The target was a CdiI immunity protein domain-containing protein from Erwiniaceae, possibly a single domain of it: MDRISISELDNFIGVYFGHDYVMVEPGHEIEPKIQAYIHDMPDANLHALLADIELFLDECDDTEPDFRAHYKGEFAPANWDTTAQAFLARVQERVSAALKNRER

The starting binder was a nanobody (VHH): EVQLVESGGGLVQPGGSLTLSCAASGSTISTYAVAWYRQAPGKKRELVAGIRPRGITNYMDSVKGRFTISRDNAKNSVYLQMNSLRAEDTAVYYCAALNPILSGGERPKLYWGQGTLVTVSS

Predicted starting complex, target first:
Amino acid sequence: MDRISISELDNFIGVYFGHDYVMVEPGHEIEPKIQAYIHDMPDANLHALLADIELFLDECDDTEPDFRAHYKGEFAPANWDTTAQAFLARVQERVSAALKNRER
Amino acid sequence: EVQLVESGGGLVQPGGSLTLSCAASGSTISTYAVAWYRQAPGKKRELVAGIRPRGITNYMDSVKGRFTISRDNAKNSVYLQMNSLRAEDTAVYYCAALNPILSGGERPKLYWGQGTLVTVSS
Repeated sequence: MDRISISELDNFIGVYFGHDYVMVEPGHEIEPKIQAYIHDMPDANLHALLADIELFLDECDDTEPDFRAHYKGEFAPANWDTTAQAFLARVQERVSAALKNRER
Repeated sequence: EVQLVESGGGLVQPGGSLTLSCAASGSTISTYAVAWYRQAPGKKRELVAGIRPRGITNYMDSVKGRFTISRDNAKNSVYLQMNSLRAEDTAVYYCAALNPILSGGERPKLYWGQGTLVTVSS
């Protein structure tokens, strides 16, 4: 009844791309922020982030408008020279790779 | 709940040095991102320097090479060493802290100190 719970995705975006992102990882490039998140977080958070992204993509009707509406006023992919789909795919790829490296 | 108290501000001549301290209480801030901001009269507050839990630092361009942010987890404190001070460095300096490791349902919360005044004048 209530919508999907994607609190780790919300936290990732709110901390690393939200109003105070410059104190966490300054600059206007996506890749350093993804790497900062990976560096800062334990495995459980990385797993939760992947699950949340998958859930969002499974539940949305149209990724771009749905993502834009969900993060309105907080994070707009176009201001970062990306789309929601490309952004989420990049995060999935980097976080998955990081988890594989930690398994070794 | 984190409380932050800045100290070390004062009047200094151009070219001088000051060390600002940010002492935290209520919680350990070893896992927090911590930053110094400053606000000059009539201007917006701006980030000066930041430090992440693992010691990665960042600085605004105008202070690079002059300011150094550091962390002492044993003292639950963060410092800003300011060298080669200029008149344009005059501002109230604020310490801010944010825990990027959140439990489910928690929103990021930014904690602020009260500020400490730095005046650079002849």

Residues are numbered sequentially along each chain, rather than by an antibody scheme. The target site combined helices and loops, with hydrophobic V15, V22, M23, V24 and M41 among acidic D20, E25 and D40. Binder residues A35, Y37, L47, L98 and L110 gathered around target M23. The binder's CDR2 loop reached target V24 to P26, A36, H39 and D40, while CDR3 extended to N11, G14, V15 and M41.

All structures and outcomes here were predicted by computer, and none was tested experimentally.

## Mutant 1: V34T/N58G

The pair V34T/N58G was predicted to be harmful, and the starting design was retained. V34 in CDR1 had only grazed target M23, while N58 in CDR2 had rested on target P26. The mutant could not be placed reliably on the target, and neither mutation could be blamed alone.

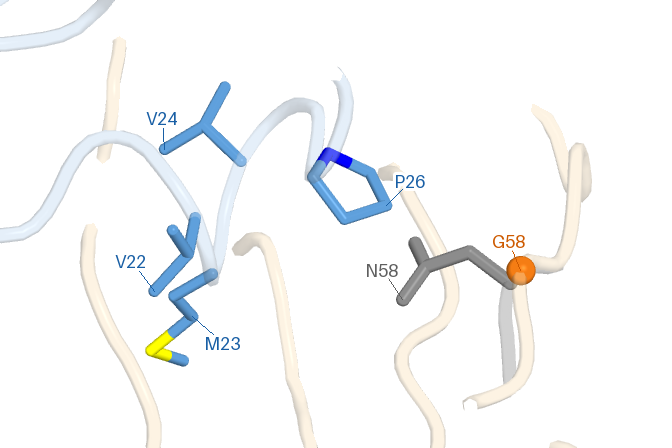
N58G near target V22, M23, V24 and P26, with the old side chain in gray, the new in orange and target residues in blue. Only one of the repeated predictions is pictured each time, with dashes for its possible hydrogen bonds; the discussion ignores those that don't recur across predictions.

## Mutant 2: R54Q/I101V

R54Q/I101V was computed to be unfavorable and was dropped. In CDR2, glutamine lay against target H39 and D40 but lacked arginine's hydrogen bond to the H39 backbone. In CDR3, the smaller valine still reached target M41. Either change could have caused the decline.

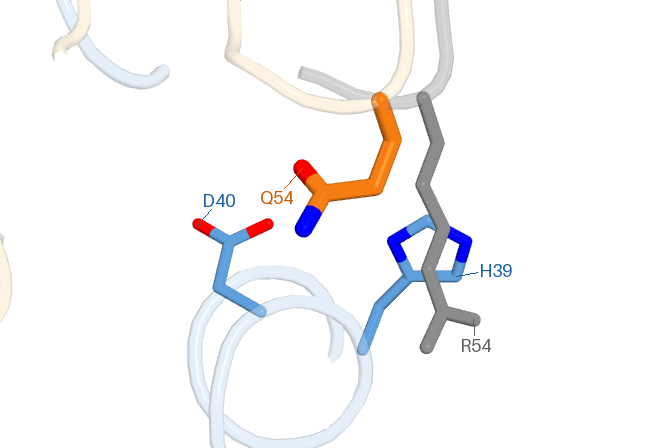
R54Q beside target H39 and D40.

## Mutant 3: R54G

On its own, R54G was predicted to be harmless, though it offered no gain and was not kept. Glycine gave up the hydrogen bond and nearly all contact with target H39, suggesting that neither was essential in the starting design.

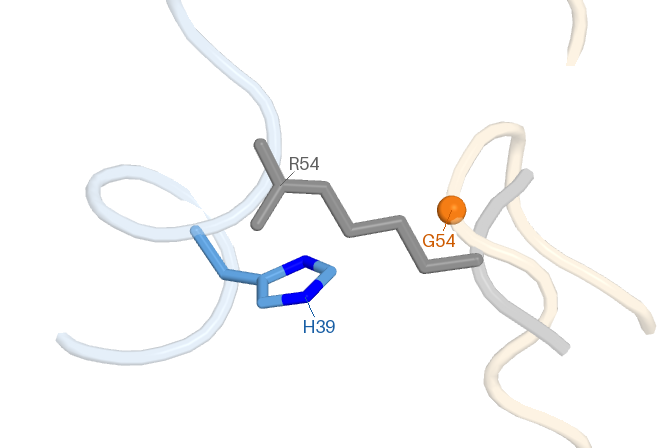
R54G beside target H39.

## Mutant 4: N58I/G104T

N58I/G104T was computed to be neutral and was set aside. Isoleucine rested on target P26 as asparagine had, and CDR3 position 104 still only brushed target S7. Framework residue L47 lost its contact with target V22, at no evident net cost.

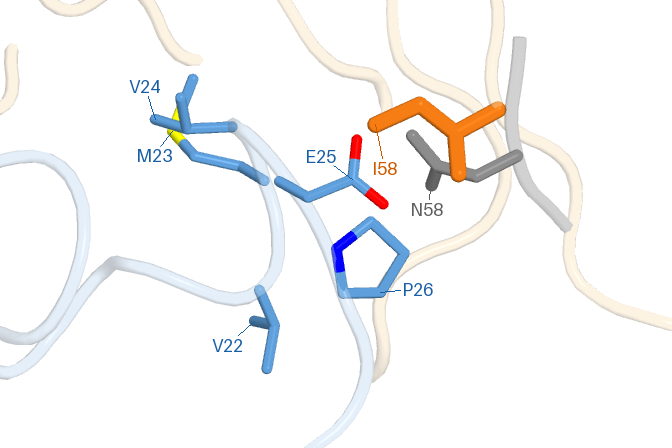
N58I near target residues V22 through P26.

## Mutant 5: I56S/I101M

The combination I56S/I101M was predicted to be helpful and became the best design so far. CDR2 position 56 remained at the edge of target H39, and methionine took over isoleucine's contact with target M41. Its flexible side chain may have fitted better there, but the unchanged contacts did not explain the gain or show which mutation supplied it.

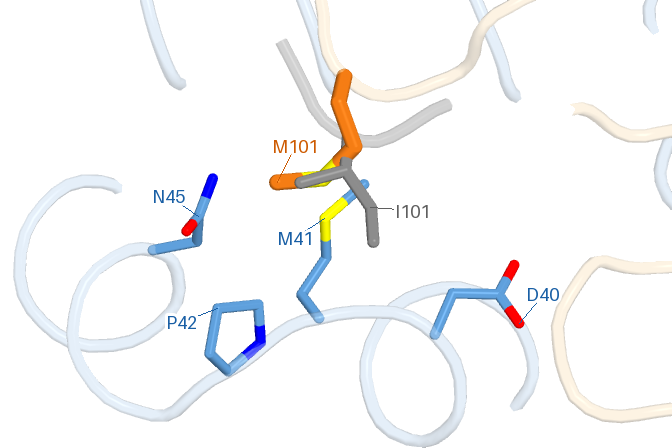
I101M near target D40, M41, P42 and N45.

## Mutant 6: R54Q

Made alone in this new background, R54Q was computed to be unfavorable, so arginine stayed. Arginine had touched target D40 and hydrogen-bonded to the H39 backbone; glutamine touched both residues and bonded to the D40 backbone instead. Lost positive charge near D40 was an incomplete explanation, since uncharged glycine had been tolerated earlier.

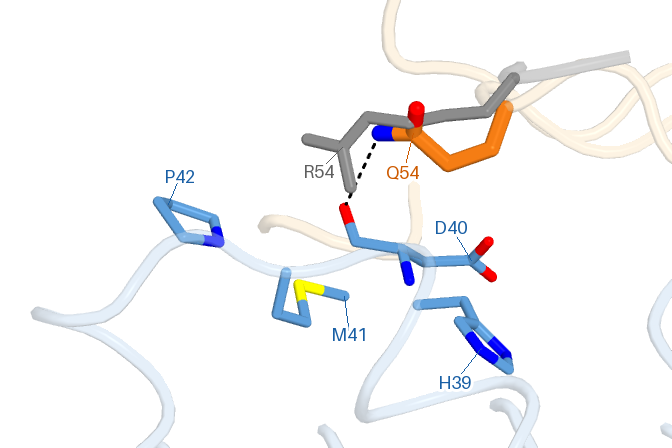
R54Q near target H39, D40, M41 and P42.

## Mutant 7: S56R

S56R was predicted to be harmless but no improvement, and serine remained. Like serine, arginine scarcely reached target H39. Binder R52 gained a hydrogen bond to the target V24 backbone while binder R54 lost its bond to H39, changes that may have offset each other.

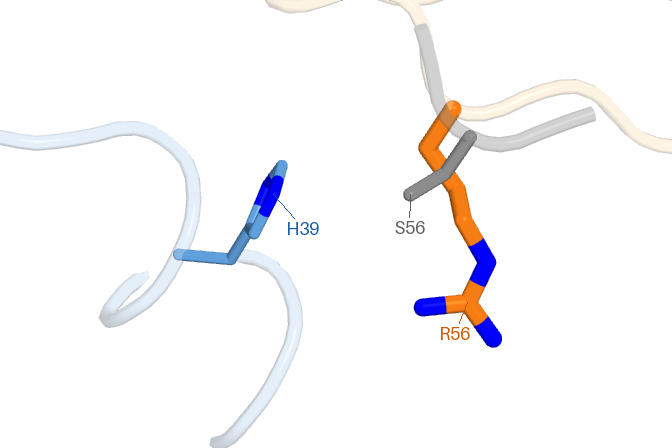
S56R beside target H39.

## Mutant 8: R52A/A97V

R52A/A97V was predicted to be very harmful and was discarded. R52 in CDR2 had lain across target V24 and A36 and formed salt bridges with E25 and D40, whereas A97 in CDR3 had only skimmed target M23. No dependable arrangement of the mutant complex emerged. Loss of the salt bridges was a plausible cause, although the bulkier valine may have contributed.

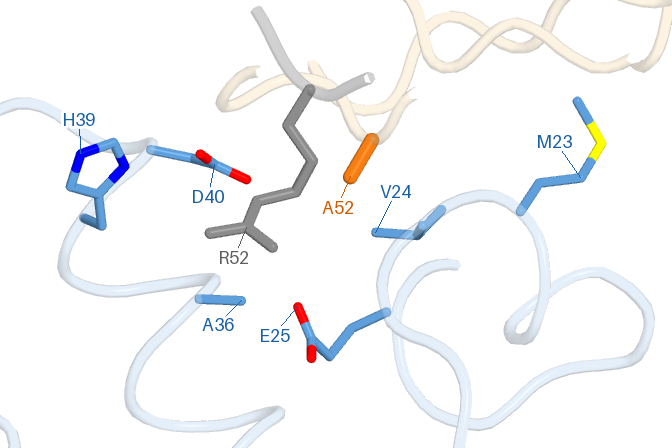
R52A among target V24, E25, A36 and D40.

## Mutant 9: P108Y

The CDR3 mutation P108Y was computed to be highly favorable and joined I56S/I101M in the best design so far. Tyrosine preserved proline's contacts with target G14 and V15, and also reached D20 and hydrogen-bonded to it. A broad ring suits the surface beside a glycine, and a hydroxyl suits an aspartate. These features probably outweighed the lost contact between binder L98 and target V15.

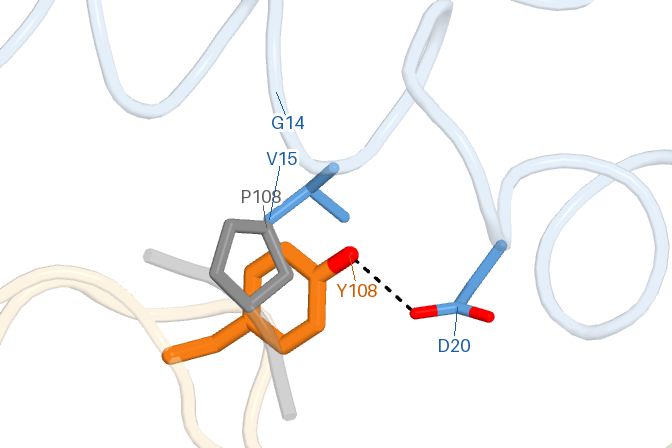
P108Y beside target G14, V15 and D20.

## Mutant 10: R52S/Y108M

Together, R52S/Y108M were predicted to be severely harmful, and neither was kept. The binder's position on the target became uncertain. Serine could not supply arginine's salt bridges to target E25 and D40, and methionine had no hydroxyl for D20, so the damage may have come from both loops.

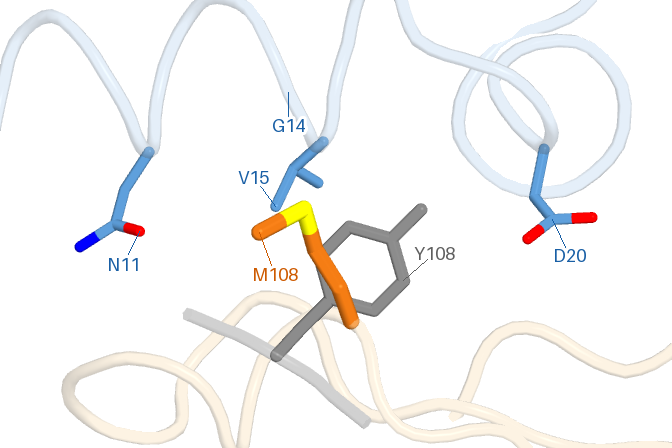
Y108M near target N11, G14, V15 and D20.

## Mutant 11: L110K

L110K, in CDR3, was computed to be strongly unfavorable, and leucine was retained. Leucine had pressed against target M23; lysine kept that contact and added a salt bridge with D20. Binder R52 also exchanged its packing against target V24 for a backbone hydrogen bond. Bringing a charge into the hydrophobic cluster around M23 may have cost more than the salt bridge returned.

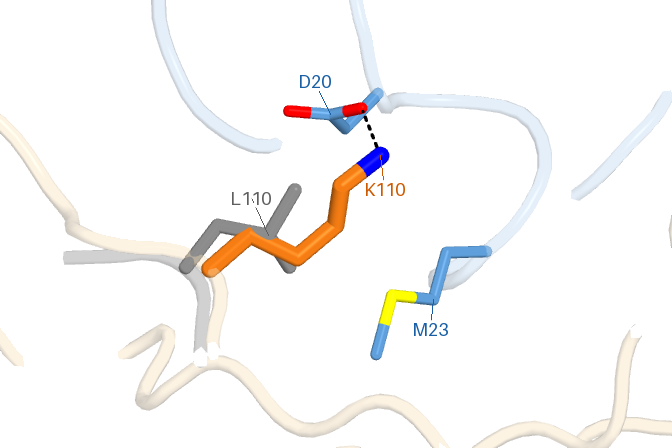
L110K beside target D20 and M23.

## Mutant 12: L102Y/Y108R

The CDR3 pair L102Y/Y108R was predicted to be very harmful and was rejected. Position 102 kept its contact with target S7 but lost N11. Arginine at 108 still covered target G14 and V15, but left D20 and hydrogen-bonded to the D10 backbone. Binder L98 also lost contact with target V24, and binder R107 lost a salt bridge with target E74. The mutations' shares could not be separated.

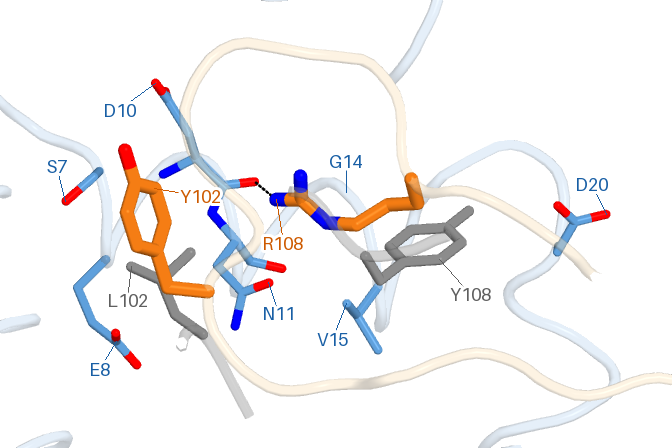
L102Y/Y108R near target S7, D10, N11, G14, V15 and D20.

## Mutant 13: Y108N

By itself, Y108N was computed to be highly unfavorable, so tyrosine stayed. Asparagine made only glancing contact with target G14, D20 and E74, without tyrosine's packing or its bond to D20, and binder L98 again lost target V24. A polar group evidently was not enough without the ring's reach and surface.

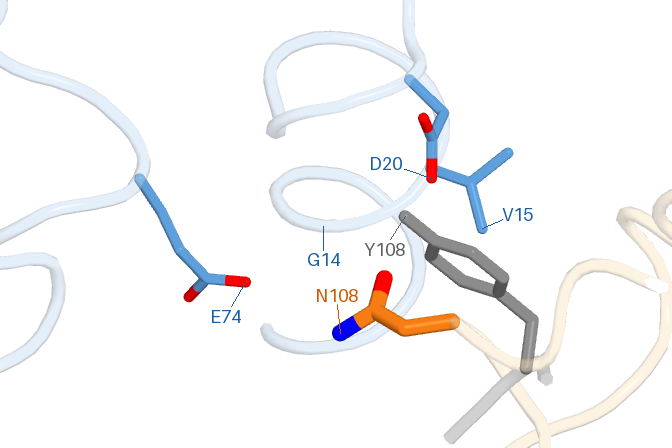
Y108N near target G14, V15, D20 and E74.

## Mutant 14: R52S/L102I

R52S/L102I was predicted to be harmful and was not carried forward. Serine lost the salt bridges to target E25 and D40 and merely brushed M23 and V24, while isoleucine kept target N11 but lost S7. Binder A33 gained target M23 and V24, and binder Y37 traded M23 for a hydrogen bond to D20. Binder L47 lost target V22, and R54 lost its bond to target H39. These scattered changes suggested a shifted interface, perhaps because R52 no longer anchored it.

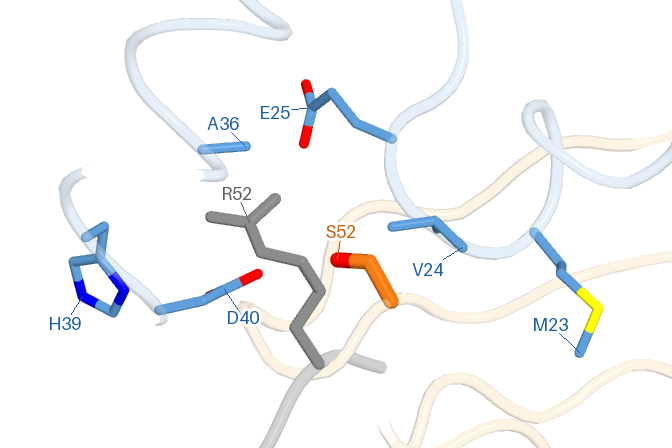
R52S among target M23, V24, E25, A36 and D40.

## Mutant 15: P100V

In CDR3, P100V was predicted to be helpful and was added to the best design so far. Valine maintained the backbone hydrogen bond to target N11 and gained contacts with V15 and M41, both suited to its branched, nonpolar side chain. This apparently outweighed the loss of binder Y108's contact with target V15, L98's with target V24 and R107's salt bridge with target E74.

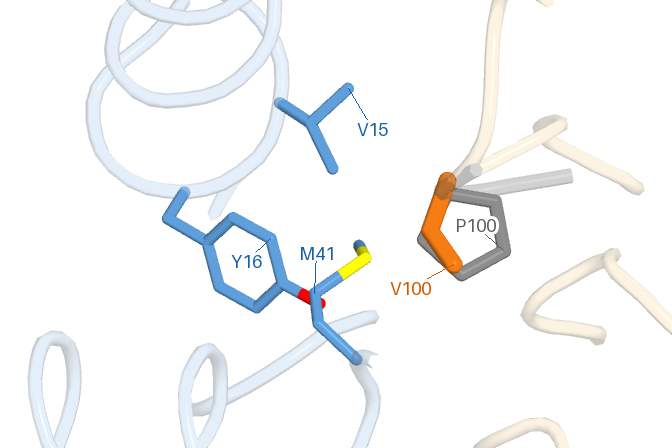
P100V beside target V15, Y16 and M41.

## Mutant 16: R54G/E106Q

R54G/E106Q was computed to be unfavorable and was dropped. Glycine replaced arginine's packing against target D40 with a backbone hydrogen bond, while CDR3 position 106 had no lasting target contact before or after. Because R54G had been neutral in the starting design, either E106Q or the changed background may have mattered; the contacts did not settle which.

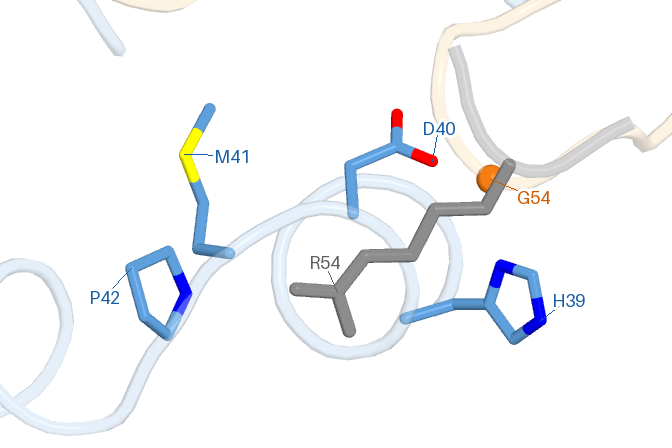
R54G near target H39, D40, M41 and P42.

## The resulting design

The best design overall carried I56S/P100V/I101M/P108Y. It was computed to be far more favorable than the start, with a confidently predicted interface.

Its sequence was: EVQLVESGGGLVQPGGSLTLSCAASGSTISTYAVAWYRQAPGKKRELVAGIRPRGSTNYMDSVKGRFTISRDNAKNSVYLQMNSLRAEDTAVYYCAALNVMLSGGERYKLYWGQGTLVTVSS

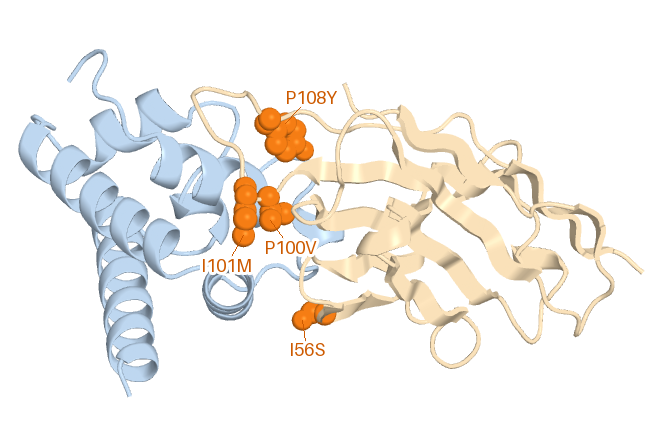
The final complex, with the target in pale blue, the binder in pale orange and side chains that differ from the start as orange spheres.

The predictions favored a binder that surrounded target M23 with uncharged, largely hydrophobic side chains (A35, Y37, L47, L98 and L110) and reached target E25 and D40 with arginine at 52, although that arginine was never mutated alone. In CDR3, they favored tyrosine at 108 to cover target G14 and hydrogen-bond to D20, and a compact hydrophobe, valine, at 100 against target V15 and M41. Binder M101 on target M41 and L102 on target N11 completed this surface, with less certain individual contributions.

The changes to avoid, by these predictions, were lysine at binder position 110, even with a salt bridge on offer, glutamine at 54, a short polar residue at 108 and probably small residues at 52. Peripheral positions 56 and 104 appeared more tolerant.